The binder covered a patch on a GPP34 family phosphoprotein from Jatrophihabitans sp., made up of one helix face, where valine and leucine lie among polar side chains, and the loop that follows it.

Target sequence: MTTLPGDTEQLALAVCRLALNPARGRLRHPHHVGIAVRAALFTELAGSGRLIGLHHPQAIGEAVTGNPLTDALHRAVAGRRPTPWRRWYGHIDADRKAATNALIEAGRWRSEGRRLVDVDPSSTVLQQQQVATLLAAKQAPETLDLALLVLLAGGYGAGSVRPGPKRSRRLAKPWLEPHLQIAGHGGDATLAALRGAFRAMHRANTLPFTSR

Starting minibinder, 93 residues: MRLPESLRNALDDVIARARRSGSRDLKGFAGDLRRVHNRELSRAELERFARKLNRVIKRHEDSDDPRDRQLAWKMKLVKGFLYQYYGIRSGDQ

The two are predicted to dock like this:
Amino acid sequence: MTTLPGDTEQLALAVCRLALNPARGRLRHPHHVGIAVRAALFTELAGSGRLIGLHHPQAIGEAVTGNPLTDALHRAVAGRRPTPWRRWYGHIDADRKAATNALIEAGRWRSEGRRLVDVDPSSTVLQQQQVATLLAAKQAPETLDLALLVLLAGGYGAGSVRPGPKRSRRLAKPWLEPHLQIAGHGGDATLAALRGAFRAMHRANTLPFTSR
Amino acid sequence: MRLPESLRNALDDVIARARRSGSRDLKGFAGDLRRVHNRELSRAELERFARKLNRVIKRHEDSDDPRDRQLAWKMKLVKGFLYQYYGIRSGDQ
Repeated sequence: MTTLPGDTEQLALAVCRLALNPARGRLRHPHHVGIAVRAALFTELAGSGRLIGLHHPQAIGEAVTGNPLTDALHRAVAGRRPTPWRRWYGHIDADRKAATNALIEAGRWRSEGRRLVDVDPSSTVLQQQQVATLLAAKQAPETLDLALLVLLAGGYGAGSVRPGPKRSRRLAKPWLEPHLQIAGHGGDATLAALRGAFRAMHRANTLPFTSR
Repeated sequence: MRLPESLRNALDDVIARARRSGSRDLKGFAGDLRRVHNRELSRAELERFARKLNRVIKRHEDSDDPRDRQLAWKMKLVKGFLYQYYGIRSGDQ
């Protein structure tokens, strides 16, 4: 199953949604999920001609499209001096919270006290198994968006998948380069955003507080 | 138990591919897939299906026919769903 169900979902929202264990109503690795959401937003900006940069992100193109998550990140990049990719993954809770709120507003999640309820938990589980199957096959997914989703979800460990930022980092270039050459723009920024994200996820795993 | 709509939709493609296969084993398994797709099953029935599903996967995952290999991968998704959603083991979980 290589096709996501329903209408095309924004990548950052799909990345966030797959982090929920529907039975438990909680995100498994919320810091890693926040990193993945921000990386997804960077790749969305790059893919729409609104972001470039090998060494640091640089905002270009349209400042406002009406999507609040990508517009906010674009504004943040435009408003700062050139800042290396690695520094963009230090304050990610706002993006994770914004993605959570967008999923609730879209009717995909409900908030019930401290729990999140997925209104269609079987479709989430199916997609989590799609991630697991594609990672086990080590075969590049058929589309750019599916490849990005699998790499990011594999990084934080969606569903039954063990968190694997090093694994996703190794797969990113060979999986994405064929798609990015066809797409014709934003490829350096996409790969740089992902490399920064997977390094940030790996650093979080090795810190004394997170490894305890 | 009646399988959720999302899994039944995924099974439509699996059934169609199994029916088109040159393998008599996969064509015969299409009937089992349709039974699971169409009716409520006890947990015991679903567990028996999961074990057969795993055996069919193992027979075809290294098939010389690329269509049958791809079908085996799609069946692995179904196996993983049964494990994750229902807690049903099939031997390789």

At the start, binder helix 4 laid Trp73, Leu77, Phe81, Gln84 and Tyr85 along this patch, while Pro4 in a loop and Ser6 and Ala10 in helix 1 met target Ser122, Ser123 and Leu126. All structures here were modeled, so every effect on binding is a prediction rather than a measurement. Each candidate carried mutations to the incumbent, the best binder design so far.

## Gln84 to Ile

Changing Gln84 to Ile was predicted to be severely damaging. The glutamine had rested against target Val125 and hydrogen-bonded to Gln128 and Gln129. Isoleucine cannot form those bonds, but the candidate could not be placed reliably on the target, so the cause remained uncertain.

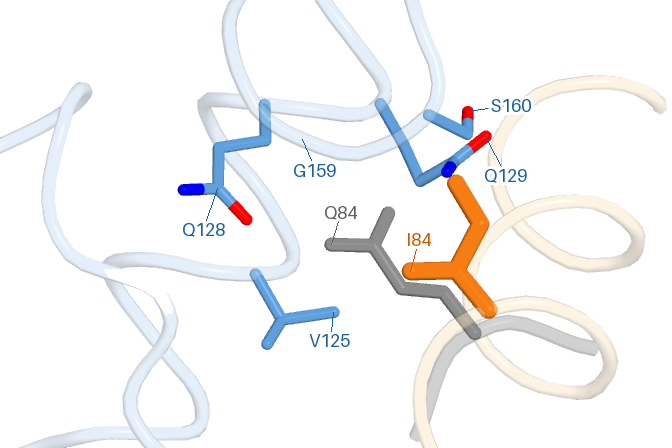
Gln84 to Ile, overlaid on the incumbent's pose near target Val125, Gln128 and Gln129, with the old side chain gray, the new one orange and target residues blue. The close-ups each come from a single predicted structure, whose polar contacts are dashed; the discussion ignores those that don't recur across predictions.

## Ala10 to Tyr

Ala10 to Tyr, in helix 1, was predicted to be highly advantageous. Both side chains touched target Leu126, but an aromatic ring can probably bury much more of that leucine than a methyl group can. This candidate became the incumbent.

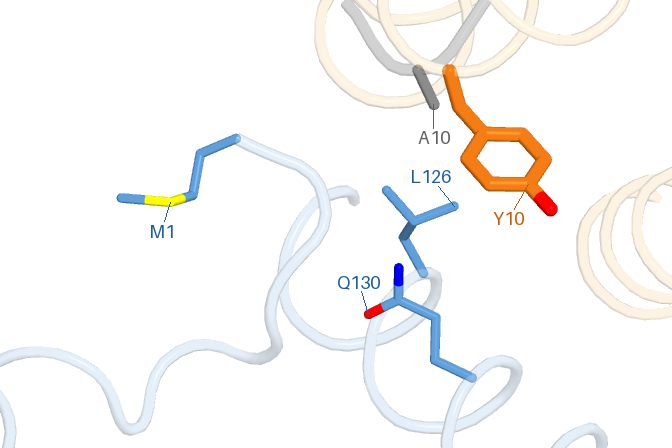
Ala10 to Tyr beside target Leu126 and Gln130.

## Trp73 to Ala

Trimming Trp73 to Ala was predicted to be damaging. The indole had lain against target Ala136 and Ala137, whereas alanine only grazed Thr133. Lost nonpolar contact was the likely cost, and the incumbent kept its tryptophan.

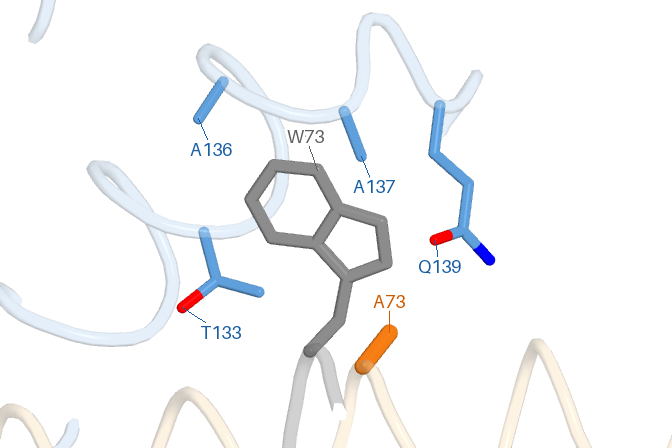
Trp73 to Ala near target Thr133, Ala136 and Ala137.

## Leu77 to Val

The prediction for Leu77 to Val was advantageous, and the mutation was carried forward. Valine kept leucine's contacts with target Gln129 and Gln130 and added Thr133. Elsewhere, binder Arg17 and Lys74 formed salt bridges with target Glu142, which binder Gln70 also reached, while Trp73 left target Ala136. The shorter side chain may have let helix 4 settle toward the target loop.

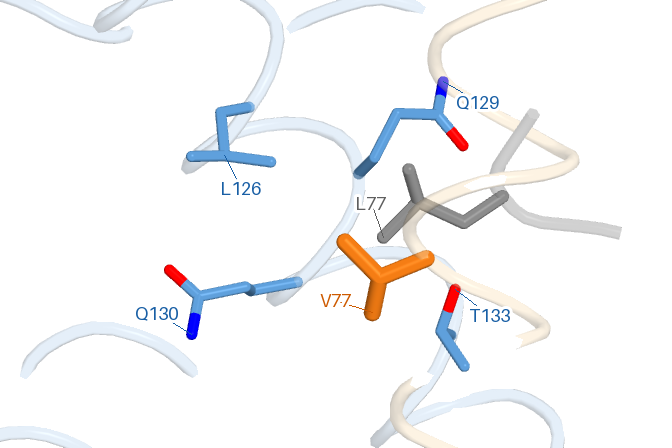
Leu77 to Val among target Gln129, Gln130 and Thr133.

## Val77 to Ile and Phe81 to Ile

Together, Val77 to Ile and Phe81 to Ile were predicted to be strongly damaging. Val77 had contacted target Gln129, Gln130 and Thr133, and Phe81 had covered Ser122, Val125 and Leu126. No dependable arrangement emerged for the candidate. Crowding at 77 or loss of the ring at 81 could have been responsible.

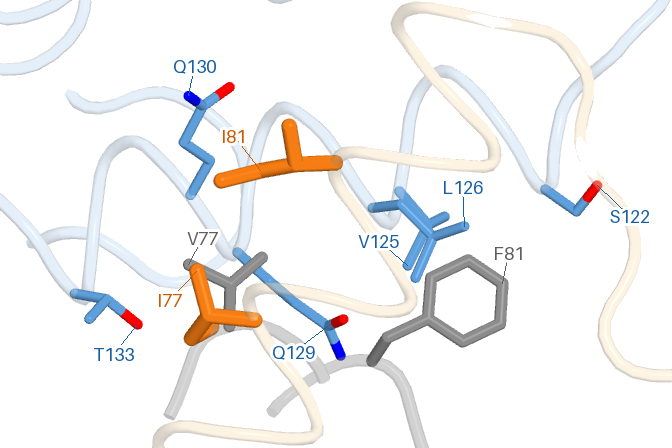
Val77 to Ile and Phe81 to Ile along target Val125, Leu126, Gln129 and Thr133.

## Phe81 to Gln and Tyr85 to His

Pairing Phe81 to Gln with Tyr85 to His was predicted to be very damaging. Both original rings had leaned on target Ser122 and Val125, and Phe81 on Leu126 too. The candidate's position was unresolved. More polar side chains plausibly suited this greasy spot poorly, though neither mutation was isolated.

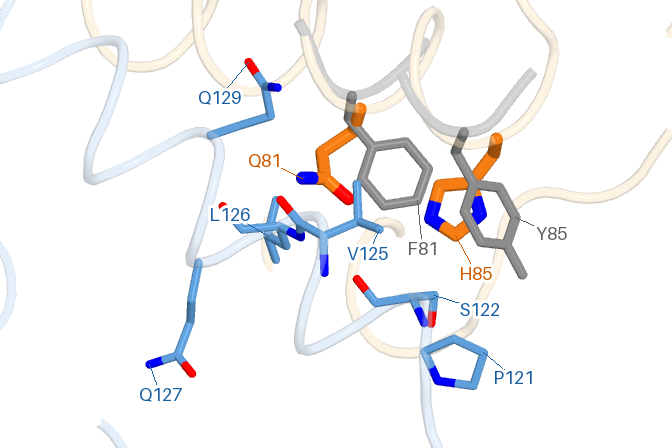
Phe81 to Gln and Tyr85 to His, overlaid on the incumbent's pose by target Ser122, Val125 and Leu126.

## Ser6 to Met and Gln70 to Tyr

A strongly damaging effect was predicted for Ser6 to Met with Gln70 to Tyr. Methionine still touched target Ser123 but lacked serine's hydrogen bonds to Ser122 and the Ser123 backbone. In helix 4, Tyr70 retained contact with target Glu142 and added Gln139. Binder Tyr10 gained target Gln130, and binder Lys74 lost its salt bridge. This candidate alone could not show which mutation mattered.

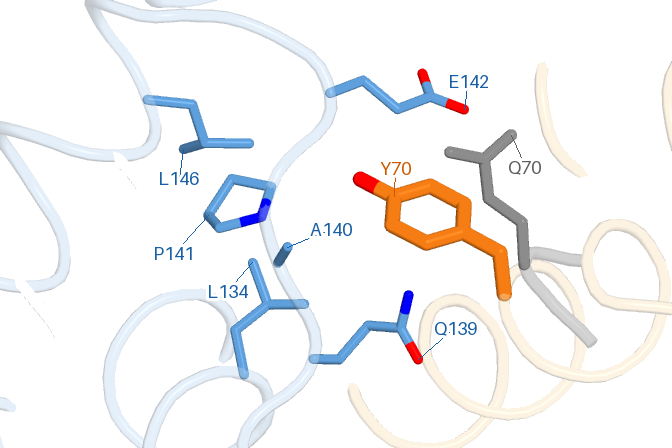
Gln70 to Tyr near target Gln139 and Glu142.

## Phe81 to Tyr

On its own, Phe81 to Tyr was predicted to be severely damaging. Either ring sat against target Ser122, Val125 and Leu126, so the contacts did not explain the result. One possibility is that the added hydroxyl was costly to bury there.

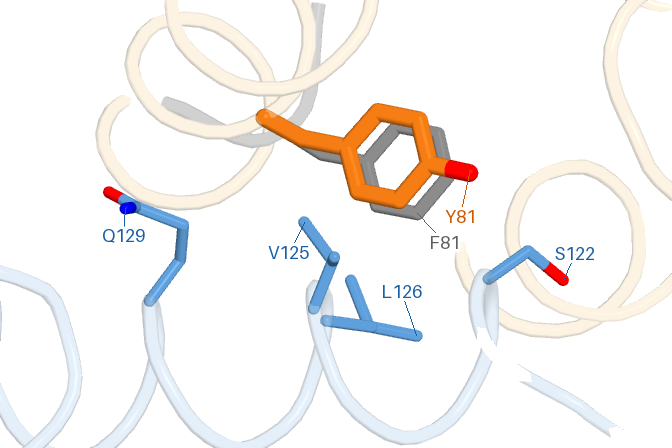
Phe81 to Tyr facing target Ser122, Val125 and Leu126.

## Trp73 to Leu and Gln84 to Ala

Combining Trp73 to Leu with Gln84 to Ala was predicted to be advantageous, and both entered the incumbent. Tryptophan had by then been touching target Thr133 and Gln139; leucine touched Ala137 and Gln139. Alanine traded glutamine's contact with target Val125 and hydrogen bond to Gln129 for simple packing against Gln129. Neither mutation could be credited separately, but hydrogen bonding from position 84 appeared dispensable.

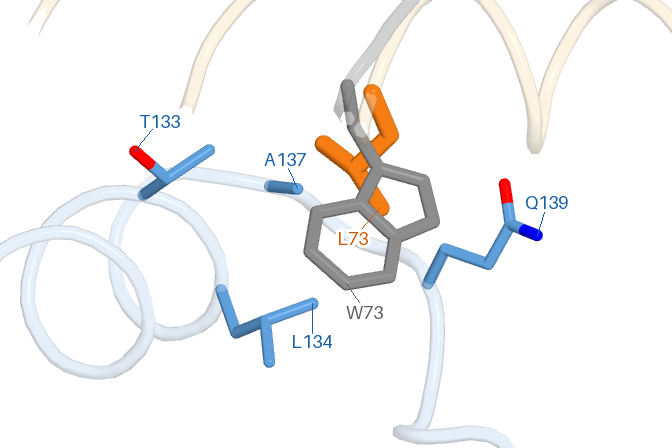
Trp73 to Leu beside target Thr133, Ala137 and Gln139.

## Leu73 to Glu and Tyr85 to Phe

The candidate with Leu73 to Glu and Tyr85 to Phe came out as damaging in the prediction. Where leucine had nestled against target Ala137 and Gln139, glutamate merely brushed them and Thr133. Phe85 kept tyrosine's contacts with target Ser122 and Val125 and added Pro121, while binder Ala84 lost target Gln129. Poorer nonpolar packing at 73 would echo the alanine result, although the missing hydroxyl at 85 may have contributed.

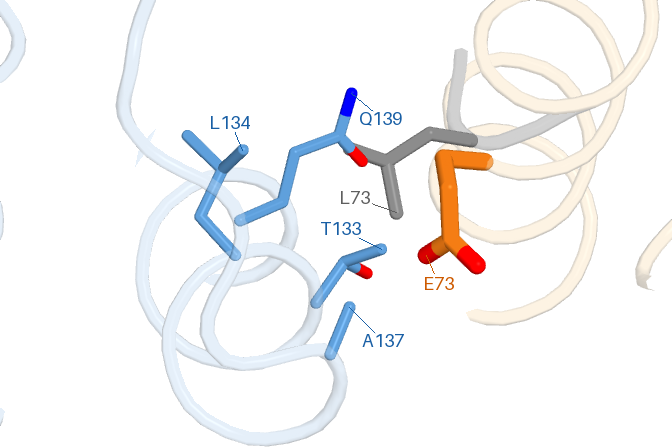
Leu73 to Glu near target Thr133, Ala137 and Gln139.

## Pro4 to Val and Phe81 to Tyr

Pro4 to Val alongside Phe81 to Tyr was predicted to be highly damaging. Proline had shared target Ser122 with Phe81, and the candidate gave no trustworthy complex. Tyrosine at 81 had already been very costly alone, so little could be inferred about position 4.

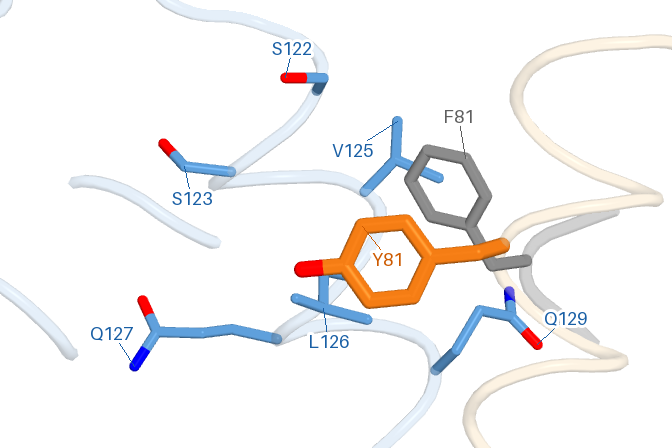
Phe81 to Tyr, overlaid on the incumbent's pose near target Ser122, Val125 and Leu126.

## Gln70 to Arg

Gln70 to Arg was predicted to be tolerated, with no real change, and the incumbent stood. Glutamine had hydrogen-bonded to target Gln139 and touched Glu142. Arginine lay against both and hydrogen-bonded to the Ala140 backbone, apparently an even exchange.

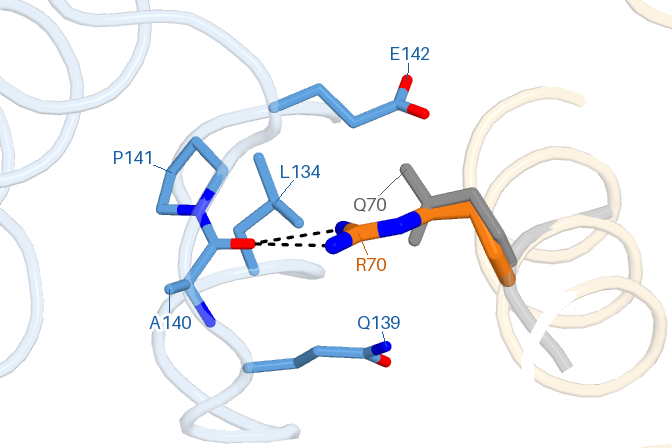
Gln70 to Arg by target Gln139, Ala140 and Glu142.

## Arg69 to Leu and Val77 to Lys

Mutating Arg69 to Leu and Val77 to Lys, both in helix 4, was predicted to be severely damaging. Arg69 had only skimmed target Gln139, whereas Val77 had sat among Gln129, Gln130 and Thr133. The candidate found no convincing placement. A long, charged side chain in that close-packed site seemed the likelier cause, but it was not tested alone.

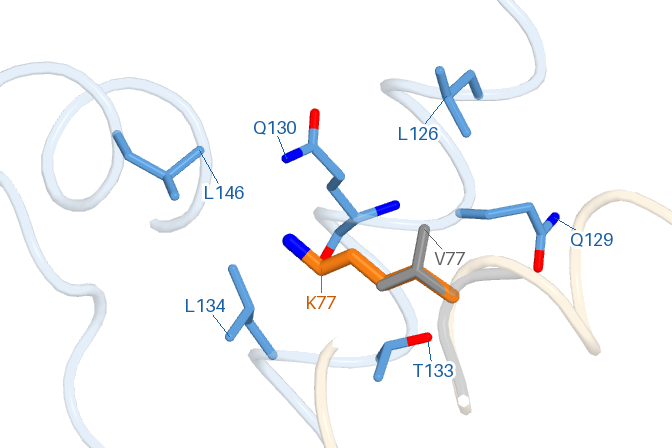
Val77 to Lys, overlaid on the incumbent's pose among target Gln129, Gln130 and Thr133.

## Ala84 to Val

Enlarging Ala84 to Val was predicted to be neutral, and alanine stayed. Contact shifted from target Gln129 to Val125. Since valine is also branched and nonpolar, isoleucine's earlier result may have reflected its extra bulk or the different design it was placed in.

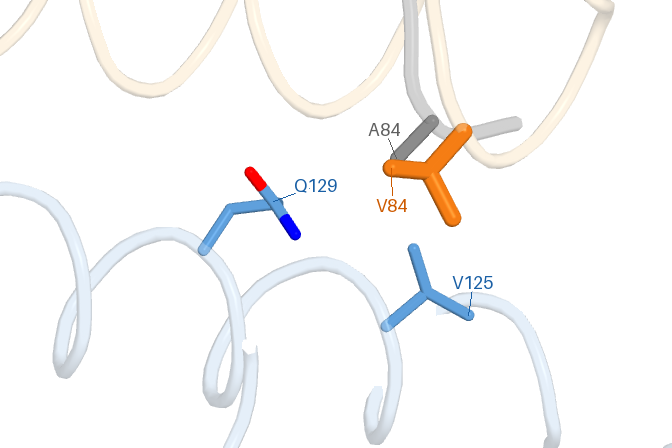
Ala84 to Val beside target Val125 and Gln129.

## Gln70 to Tyr

By itself, Gln70 to Tyr was predicted to be tolerated, without displacing the incumbent. The ring lay against target Gln139 and Glu142 but lacked glutamine's hydrogen bond. Binder Lys74 lost its salt bridge, and Ala84 its contact with target Gln129. This pointed to Met6 as the likelier problem in the earlier pair, although the incumbent had changed since.

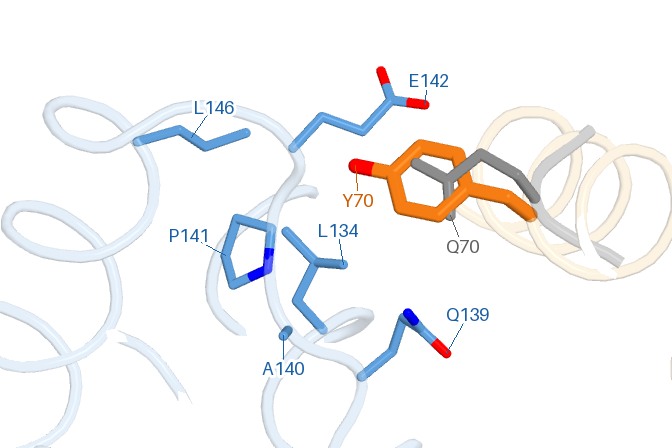
Gln70 to Tyr alongside target Gln139, Pro141 and Glu142.

## Ser6 to Ala

For Ser6 to Ala the predicted effect was neutral, and serine was retained. Alanine still touched target Ser123, but the hydrogen bonds to Ser122 and Ser123 disappeared, as did binder Lys74's salt bridge. Binder Arg69 gained a backbone hydrogen bond with target Gln139. Any harm from methionine at 6 therefore probably came from bulk more than from lost bonds.

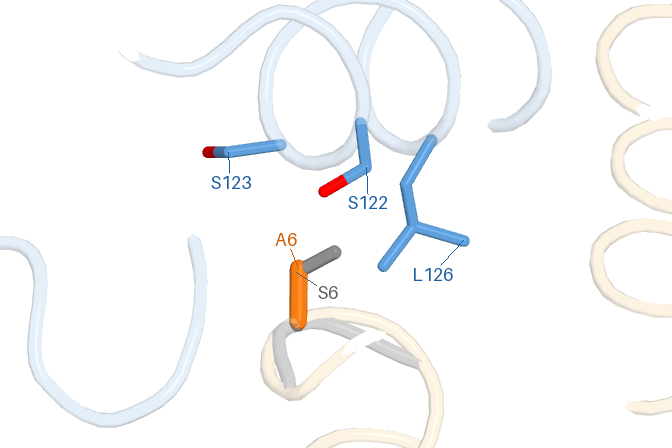
Ser6 to Ala near target Ser122, Ser123 and Leu126.

## The final design and its interface

The best design carried Ala10 to Tyr, Trp73 to Leu, Leu77 to Val and Gln84 to Ala, which together were predicted to be highly advantageous over the start.

Final sequence: MRLPESLRNYLDDVIARARRSGSRDLKGFAGDLRRVHNRELSRAELERFARKLNRVIKRHEDSDDPRDRQLALKMKVVKGFLYAYYGIRSGDQ

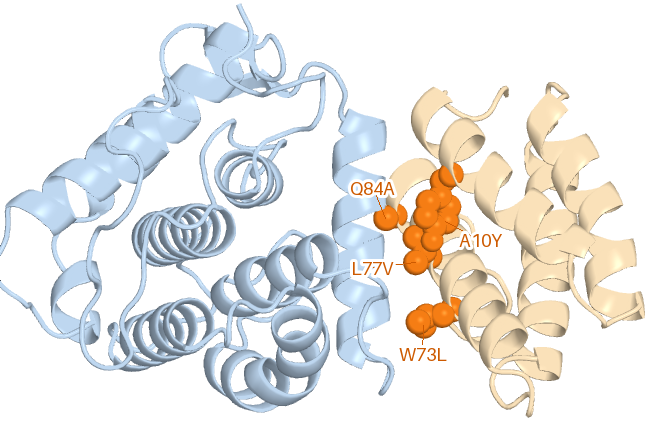
The final complex, with the target pale blue, the binder pale orange and side chains that differ from the start as orange spheres.

The predictions favored aromatic cover for target Ser122, Val125 and Leu126, supplied by binder Tyr10, Phe81 and Tyr85. They also favored a compact valine at binder position 77, against target Gln129, Gln130 and Thr133, and a sizeable nonpolar residue at 73, near target Ala137. Binder Arg17 and Lys74 paired with target Glu142, though the Lys74 bridge seemed expendable. There was latitude for serine or alanine at binder position 6, alanine or valine at 84, and glutamine, arginine or tyrosine at 70.

Single mutations argued against tyrosine at 81, alanine at 73 and, in the starting design, isoleucine at 84. With less certainty, predictions for paired mutations argued against removing the ring at 81, placing charge at 73 or 77, and adding bulk at 6.